# Reading an antibody interface on a ribbon-helix-helix protein

The surface covered by this antibody Fv spanned a strand, neighboring helices and connecting loops of a ribbon-helix-helix domain-containing protein from Sphingomonadales. It offered exposed backbone, small nonpolar patches and several arginines.

Target sequence: MSEVPVSGASGPDAASPFGPPVKRSVTIAGHQTAISLEPIFWAALRVEAVRQELPINALIARIDLDRMSADPAPNLASAIRCWLFDRQAAASDKNYSQ

Starting antibody: VH: EVTLKESGPALVKPTQTLTLTCTFSGFSLSTWDMGVGWIRQPPGKALEWLANIDDDDIKVYNPSLKNRLTISKDTSKNQVVLTMTNMDPVDTATYYCARIDGVDFDVWGQGTMVTVSS VL: DIQMTQSPSSLSASVGDRVTITCLASEDIRGFLAWYQQKPGKAPKLLIYAASNLQSGVPSRFSGSGSGTDYTLTISSLQPEDFATYYCQQNLKYPWTFGGGTKVEIK

Structures and effects alike came from computer prediction, with nothing measured in a lab. Residues are numbered sequentially along each chain, not by an antibody scheme. Each mutant was built on and compared with the current lead, initially the starting antibody.

## 1. Heavy-chain isoleucine 58 to valine, light-chain phenylalanine 32 to isoleucine

With these mutations, predicted binding appeared greatly diminished. Light-chain Phe32 had rested against the target's helical Asn57, Ala58 and Ala61, while heavy-chain Ile58 only grazed target Val50. The mutant could not be placed reliably, so the cost of losing that broad aromatic face remained an inference.

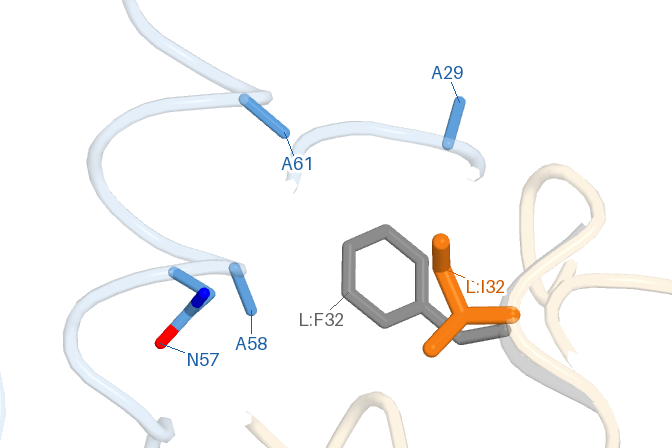
Light-chain phenylalanine 32 (gray) to isoleucine (orange), overlaid on the earlier pose beside target Asn57, Ala58 and Ala61 (blue). Only one of the repeated predictions is pictured each time, with dashes for its possible hydrogen bonds; the text follows the consensus of the predictions, so the two can differ.

## 2. Heavy-chain aspartate 33 to histidine, light-chain phenylalanine 32 to isoleucine

This mutant showed a large loss in computed affinity and had no dependable pose. Heavy-chain Asp33 had only brushed target Ser25 and Asn57. A second setback involving light-chain Phe32 suggested that its ring mattered, though neither mutant isolated it.

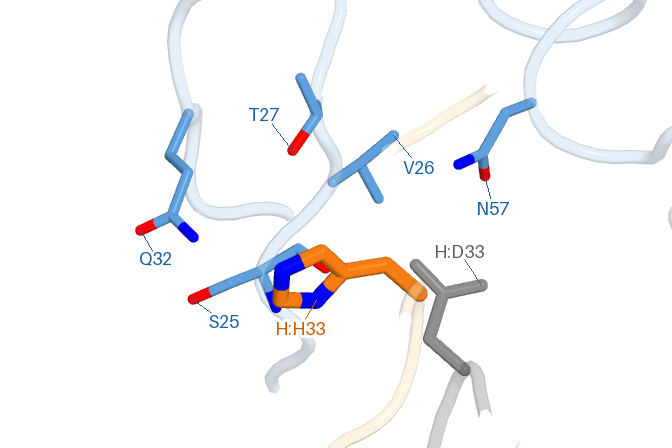
Heavy-chain aspartate 33 to histidine, near target Ser25, Thr27 and Asn57.

## 3. Heavy-chain glycine 102 to valine, light-chain tyrosine 49 to glutamate

These mutations were predicted to be strongly detrimental to binding. Heavy-chain Gly102 had made faint contact with target Asn57, as had light-chain framework Tyr49 with target Gly30. With the new pose uncertain, such slight contacts did not explain the loss.

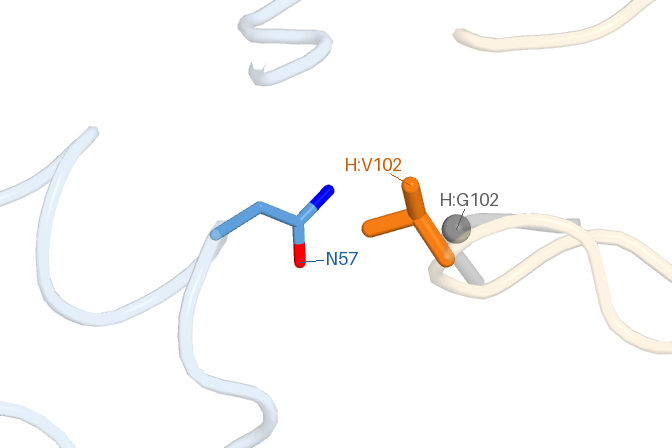
Heavy-chain glycine 102 to valine, beside target Asn57.

## 4. Heavy-chain isoleucine 58 to valine, light-chain leucine 92 to histidine

In the prediction, this form performed far worse than the current lead. Light-chain Leu92 had skimmed target Leu54, Pro55 and Ala58, and heavy-chain Ile58 had skimmed target Val50. Both mutations reduced hydrophobic character near nonpolar surface, but no trustworthy pose supported that explanation.

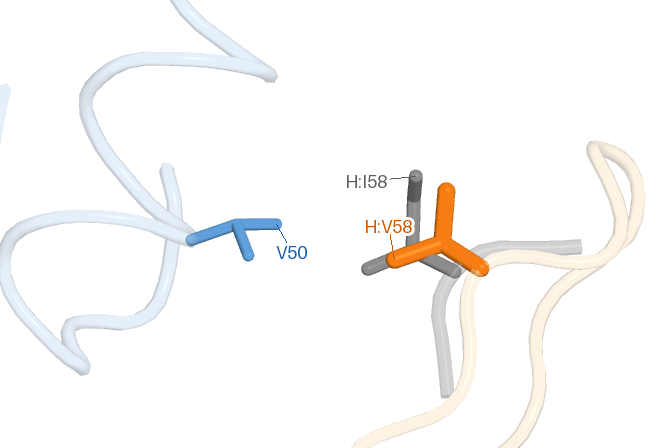
Heavy-chain isoleucine 58 to valine, overlaid on the earlier pose beside target Val50.

## 5. Heavy-chain tryptophan 32 to threonine, heavy-chain valine 103 to glutamine

With this pair present, modelled binding appeared sharply reduced. Heavy-chain Trp32 had lain against target Arg24 and Trp42 and hydrogen-bonded to the target's Ser25 backbone. Heavy-chain Val103 had fitted against target Pro55 and Asn57. The polar replacements may have sacrificed that packing, although their placement was unresolved.

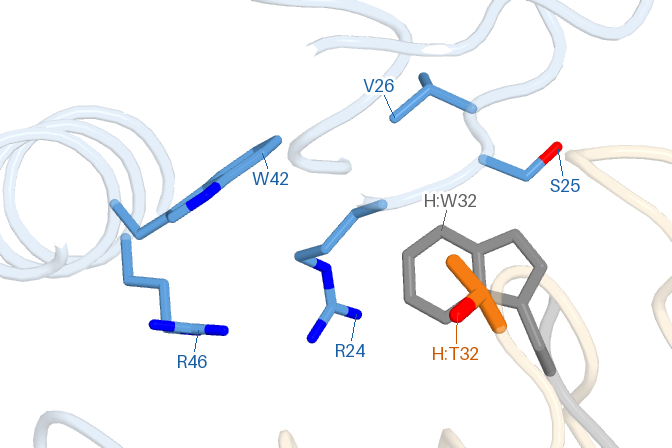
Heavy-chain tryptophan 32 to threonine, near target Arg24, Ser25 and Trp42.

## 6. Heavy-chain aspartate 55 to arginine, heavy-chain glycine 102 to glutamine

This mutant brought a large gain in predicted affinity and became the current lead, carrying both mutations forward. Where glycine had hardly reached the target, heavy-chain Gln102 in CDR-H3 hydrogen-bonded to target Asn57 and the backbone of target Ser25 and Thr27. An amide both donates and accepts hydrogen bonds, which suits an exposed strand edge.

Heavy-chain Asp55 had lacked a stable contact, and its replacement sat near the like-charged target Arg24. Glutamine therefore seemed the likelier contributor, though the effects were not separated. The pose also shifted: heavy-chain Ile58 met target Arg46 and light-chain Leu92 settled on target Ala58, while heavy-chain Trp32 let go of target Ser25 and Trp42.

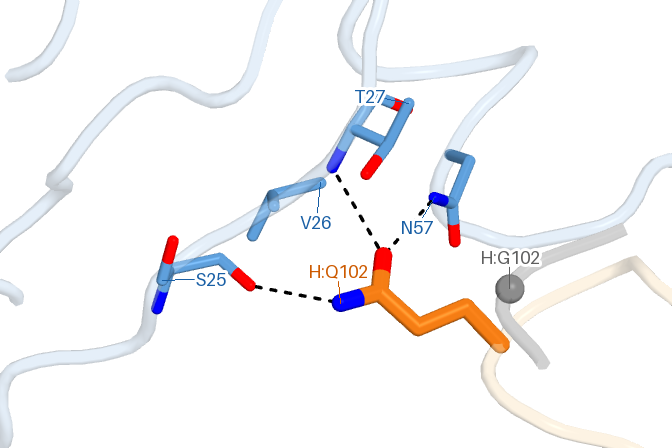
Heavy-chain glycine 102 to glutamine, near target Ser25, Thr27 and Asn57.

## 7. Heavy-chain valine 103 to tyrosine, light-chain leucine 92 to tyrosine

The two tyrosines were predicted to harm binding severely. Heavy-chain Tyr103 kept valine's contact with target Asn57 but traded target Pro55 for packing and a backbone hydrogen bond at target Thr27. Light-chain Tyr92 retained target Ala58 and hydrogen-bonded to target Arg62, while light-chain Arg30 reached target Leu65. Losing the proline contact may have mattered, but the contacts did not readily explain so large a drop.

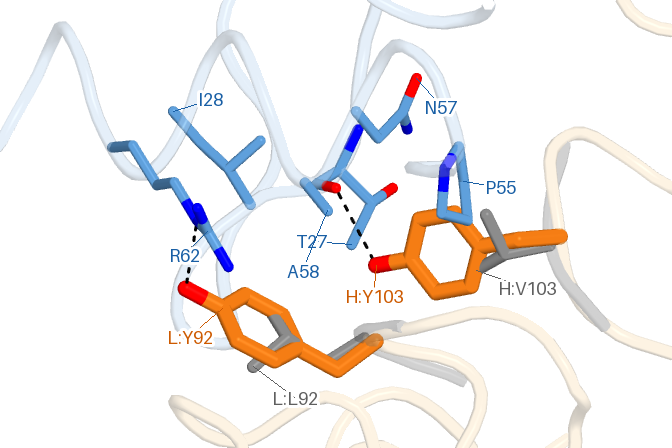
Light-chain leucine 92 and heavy-chain valine 103 to tyrosine, near target Thr27, Pro55 and Arg62.

## 8. Heavy-chain valine 103 to tyrosine, light-chain tyrosine 94 to leucine

This form was computed to perform far worse than the current lead, and its pose was uncertain. Light-chain Tyr94 had covered target Glu53, Leu54 and Pro55, sharing a backbone hydrogen bond with the glutamate. Heavy-chain Val103 had touched the same proline, so both mutations may have disturbed the fit around this loop.

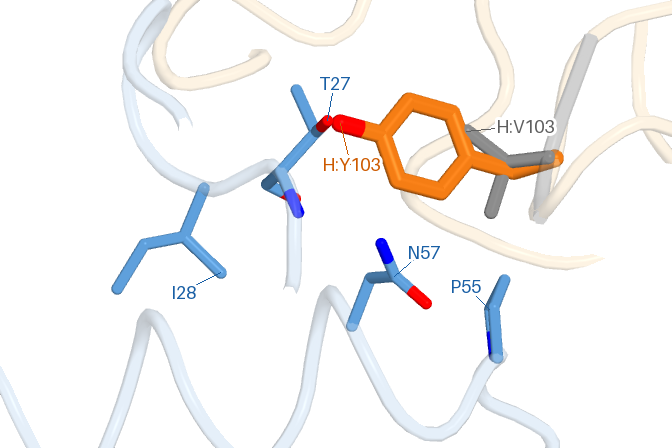
Heavy-chain valine 103 to tyrosine, overlaid on the earlier pose near target Thr27, Pro55 and Asn57.

## 9. Heavy-chain isoleucine 58 to methionine, heavy-chain valine 103 to proline

With these mutations, predicted binding appeared much weaker, and no reliable arrangement emerged. Heavy-chain Ile58 had leaned on target Arg46 and Val50, and heavy-chain Val103 on target Pro55 and Asn57. Proline restricts the backbone and could have reshaped CDR-H3 right beside the hydrogen-bonding glutamine.

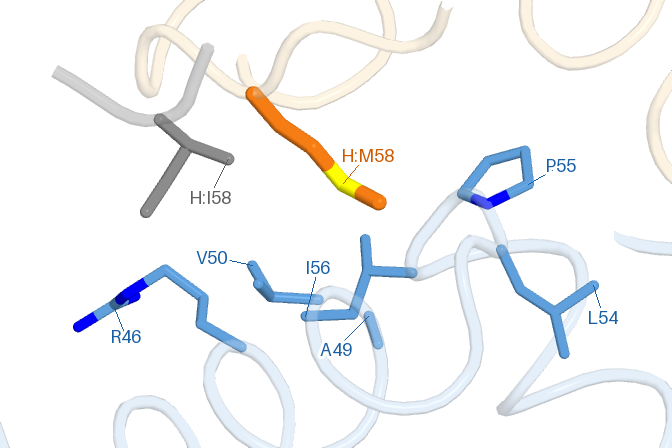
Heavy-chain isoleucine 58 to methionine, near target Arg46 and Val50.

## 10. Heavy-chain aspartate 54 to tyrosine, light-chain leucine 92 to phenylalanine

This mutant registered a large loss in modelled affinity. Heavy-chain Asp54 had held no consistent target contact, and light-chain Leu92 had rested on target Ala58. Both replacements added bulk, but without a credible pose the cause stayed unclear.

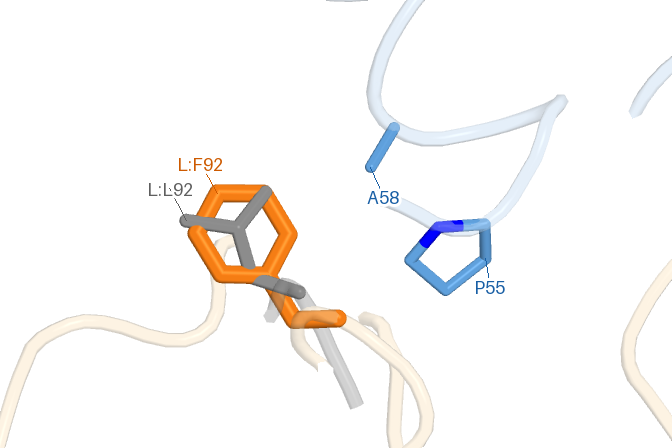
Light-chain leucine 92 to phenylalanine, near target Pro55 and Ala58.

## 11. Heavy-chain tryptophan 32 to aspartate, light-chain leucine 92 to lysine

This pair was predicted to be highly detrimental to binding. Heavy-chain Trp32 had covered target Arg24 and Val26, and light-chain Leu92 had met target Ala58. The new contacts could not be established, but burying charges against nonpolar surface would plausibly have been costly.

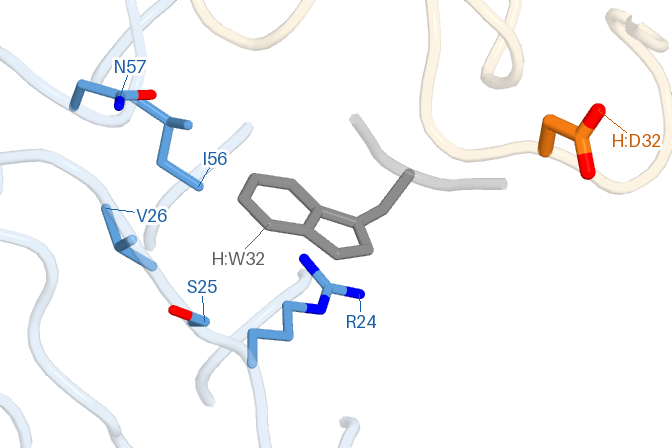
Heavy-chain tryptophan 32 to aspartate, overlaid on the earlier pose near target Arg24 and Val26.

## 12. Light-chain phenylalanine 32 to tyrosine, light-chain tryptophan 96 to methionine

As modelled, this form fared far worse than the current lead and lacked a well-defined pose. Light-chain Phe32 had pressed against target Asn57, Ala58 and Ala61, perhaps leaving little room for a hydroxyl. Light-chain Trp96 had offered target Pro55 an aromatic surface that methionine lacks. Either mutation could have been responsible.

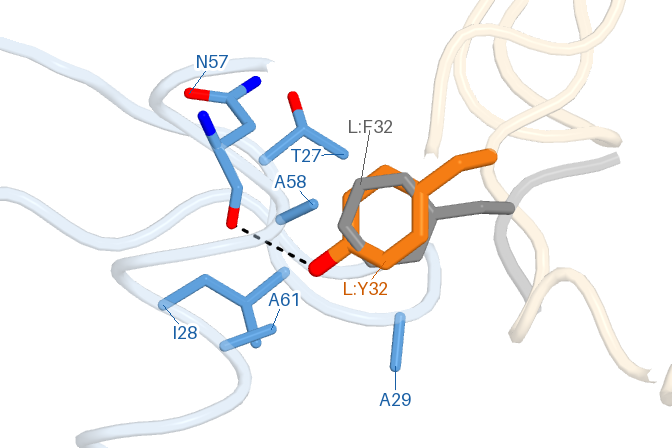
Light-chain phenylalanine 32 to tyrosine, near target Asn57, Ala58 and Ala61.

## 13. Light-chain arginine 30 to lysine, light-chain alanine 50 to serine

With these mutations, predicted binding appeared essentially unaffected, and neither was kept. Light-chain Arg30 had touched target Arg62 despite their like charges, whereas lysine made no lasting contact, so lost packing may have offset reduced repulsion. Light-chain Ser50, like alanine, only grazed target Thr27 and Gly30. Elsewhere, heavy-chain Gln102 gained contact with target Val26, and light-chain Leu92 lost its packing against target Ala58.

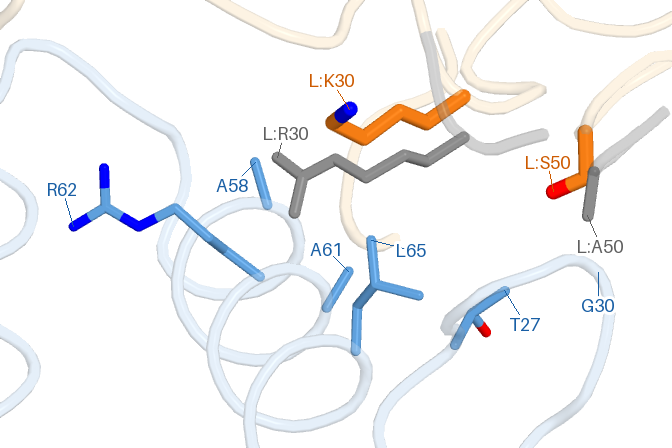
Light-chain arginine 30 to lysine and alanine 50 to serine, near target Thr27, Gly30 and Arg62.

## 14. Heavy-chain glutamine 102 to leucine, light-chain phenylalanine 32 to glutamine

This mutant suffered a steep loss in computed affinity and could not be positioned with confidence. Leucine's side chain could not reproduce the hydrogen bonds from heavy-chain Gln102 to target Ser25, Thr27 and Asn57. The light chain also lost its ring against the target helix, so both mutations plausibly contributed.

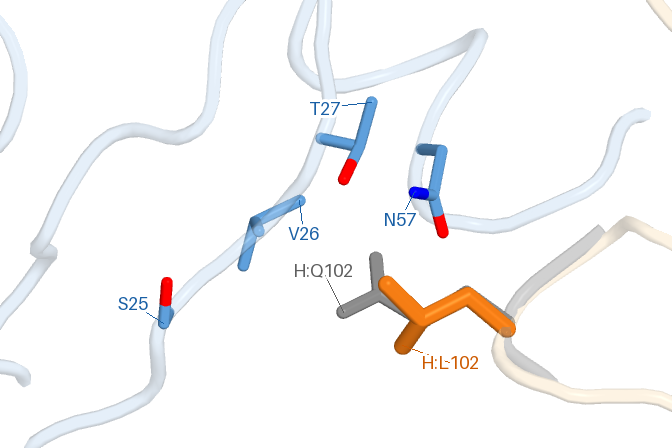
Heavy-chain glutamine 102 to leucine, overlaid on the earlier pose near target Ser25, Thr27 and Asn57.

## 15. Light-chain arginine 30 to leucine, light-chain leucine 92 to phenylalanine

These mutations were predicted to benefit binding, and both passed into the current lead. Light-chain Leu30 nestled against target Ala61 and Arg62 without arginine's like charge. Light-chain Phe92 kept the contact with target Ala58 and extended to target Arg62, whose long side chain can accommodate nonpolar neighbors.

The same phenylalanine had appeared in mutant 10. That hinted that heavy-chain Tyr54 caused the earlier loss, although light-chain position 30 also differed.

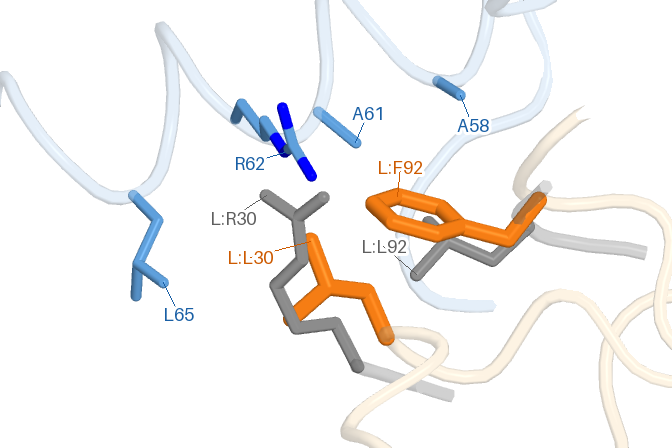
Light-chain arginine 30 to leucine and leucine 92 to phenylalanine, near target Ala58, Ala61 and Arg62.

## 16. Heavy-chain isoleucine 58 to phenylalanine, heavy-chain glutamine 102 to arginine

This form was predicted to perform worse than the current lead. Heavy-chain Phe58 preserved contact with target Arg46 and Val50. Heavy-chain Arg102 hydrogen-bonded to target Ser25 and touched target Gln32, but lacked glutamine's bonds to target Thr27 and Asn57, a plausible source of the decline.

Meanwhile, target Arg46 gained a salt bridge with heavy-chain Asp54 but lost packing from heavy-chain Asp56, and light-chain Phe92 reached target Leu54.

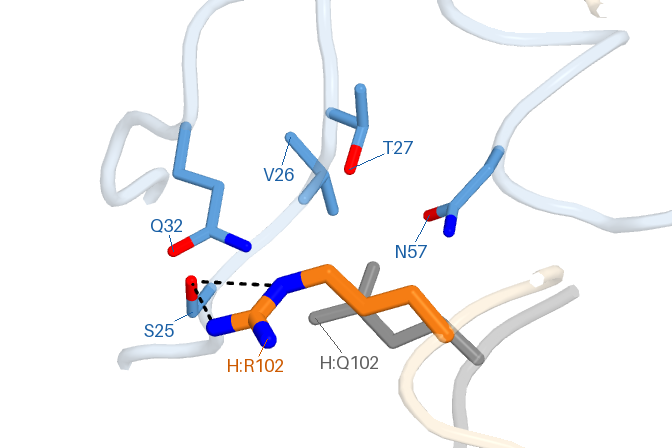
Heavy-chain glutamine 102 to arginine, near target Ser25, Thr27, Gln32 and Asn57.

## 17. Heavy-chain isoleucine 58 to phenylalanine, light-chain phenylalanine 92 to arginine

With this pair, computed binding appeared greatly diminished. Light-chain Arg92 kept target Ala58 but lost target Arg62, possibly through charge repulsion, and heavy-chain Phe58 retained only target Val50. The pose shifted, removing the packing of heavy-chain Trp32, heavy-chain Asp56 and light-chain Leu30 against target Val26, Arg46 and Ala61, respectively. New contacts from heavy-chain Asp54 to target Arg46 and light-chain Tyr49 to target Thr27 apparently did not compensate.

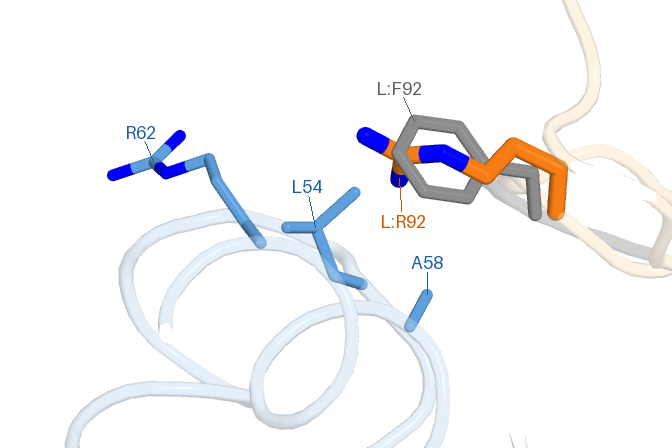
Light-chain phenylalanine 92 to arginine, near target Leu54, Ala58 and Arg62.

## What the predictions favored

The best design was mutant 15, which ranked far above the start and had a confidently predicted interface. It combined heavy-chain Arg55 and Gln102 with light-chain Leu30 and Phe92.

Final sequence: VH: EVTLKESGPALVKPTQTLTLTCTFSGFSLSTWDMGVGWIRQPPGKALEWLANIDRDDIKVYNPSLKNRLTISKDTSKNQVVLTMTNMDPVDTATYYCARIDQVDFDVWGQGTMVTVSS VL: DIQMTQSPSSLSASVGDRVTITCLASEDILGFLAWYQQKPGKAPKLLIYAASNLQSGVPSRFSGSGSGTDYTLTISSLQPEDFATYYCQQNFKYPWTFGGGTKVEIK

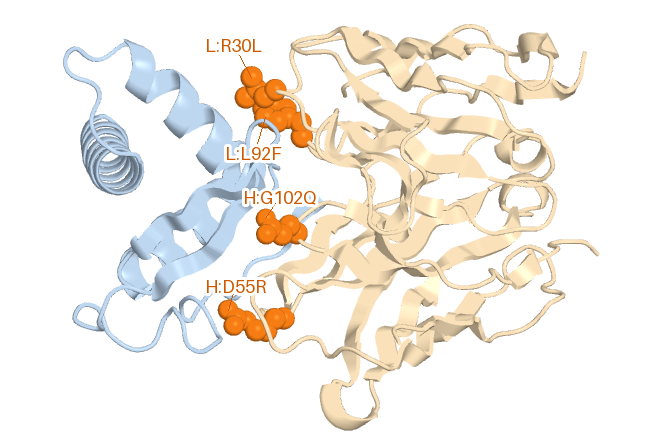
The final complex, with the target pale blue, the antibody pale orange and side chains differing from the start as orange spheres.

Because mutations came in pairs, preferences at single positions remained inferences. Along the target strand, the predictions favored an amide at heavy-chain position 102 for backbone hydrogen bonds, and a large aromatic at heavy-chain position 32. Heavy-chain Asp56 formed a salt bridge with target Arg46 beside the nonpolar heavy-chain Ile58, and in the final model heavy-chain Arg55 formed another with target Asp13.

Around target Pro55, they favored compact heavy-chain Val103 with aromatic light-chain Tyr94 and Trp96. Along the target helix from Asn57 to Arg62, they favored nonpolar light-chain Leu30, Phe32 and Phe92.

The predictions argued against positive charge facing target Arg62, and against replacing light-chain Phe32 or heavy-chain Trp32, Gln102 or Val103, even when a replacement offered new contacts.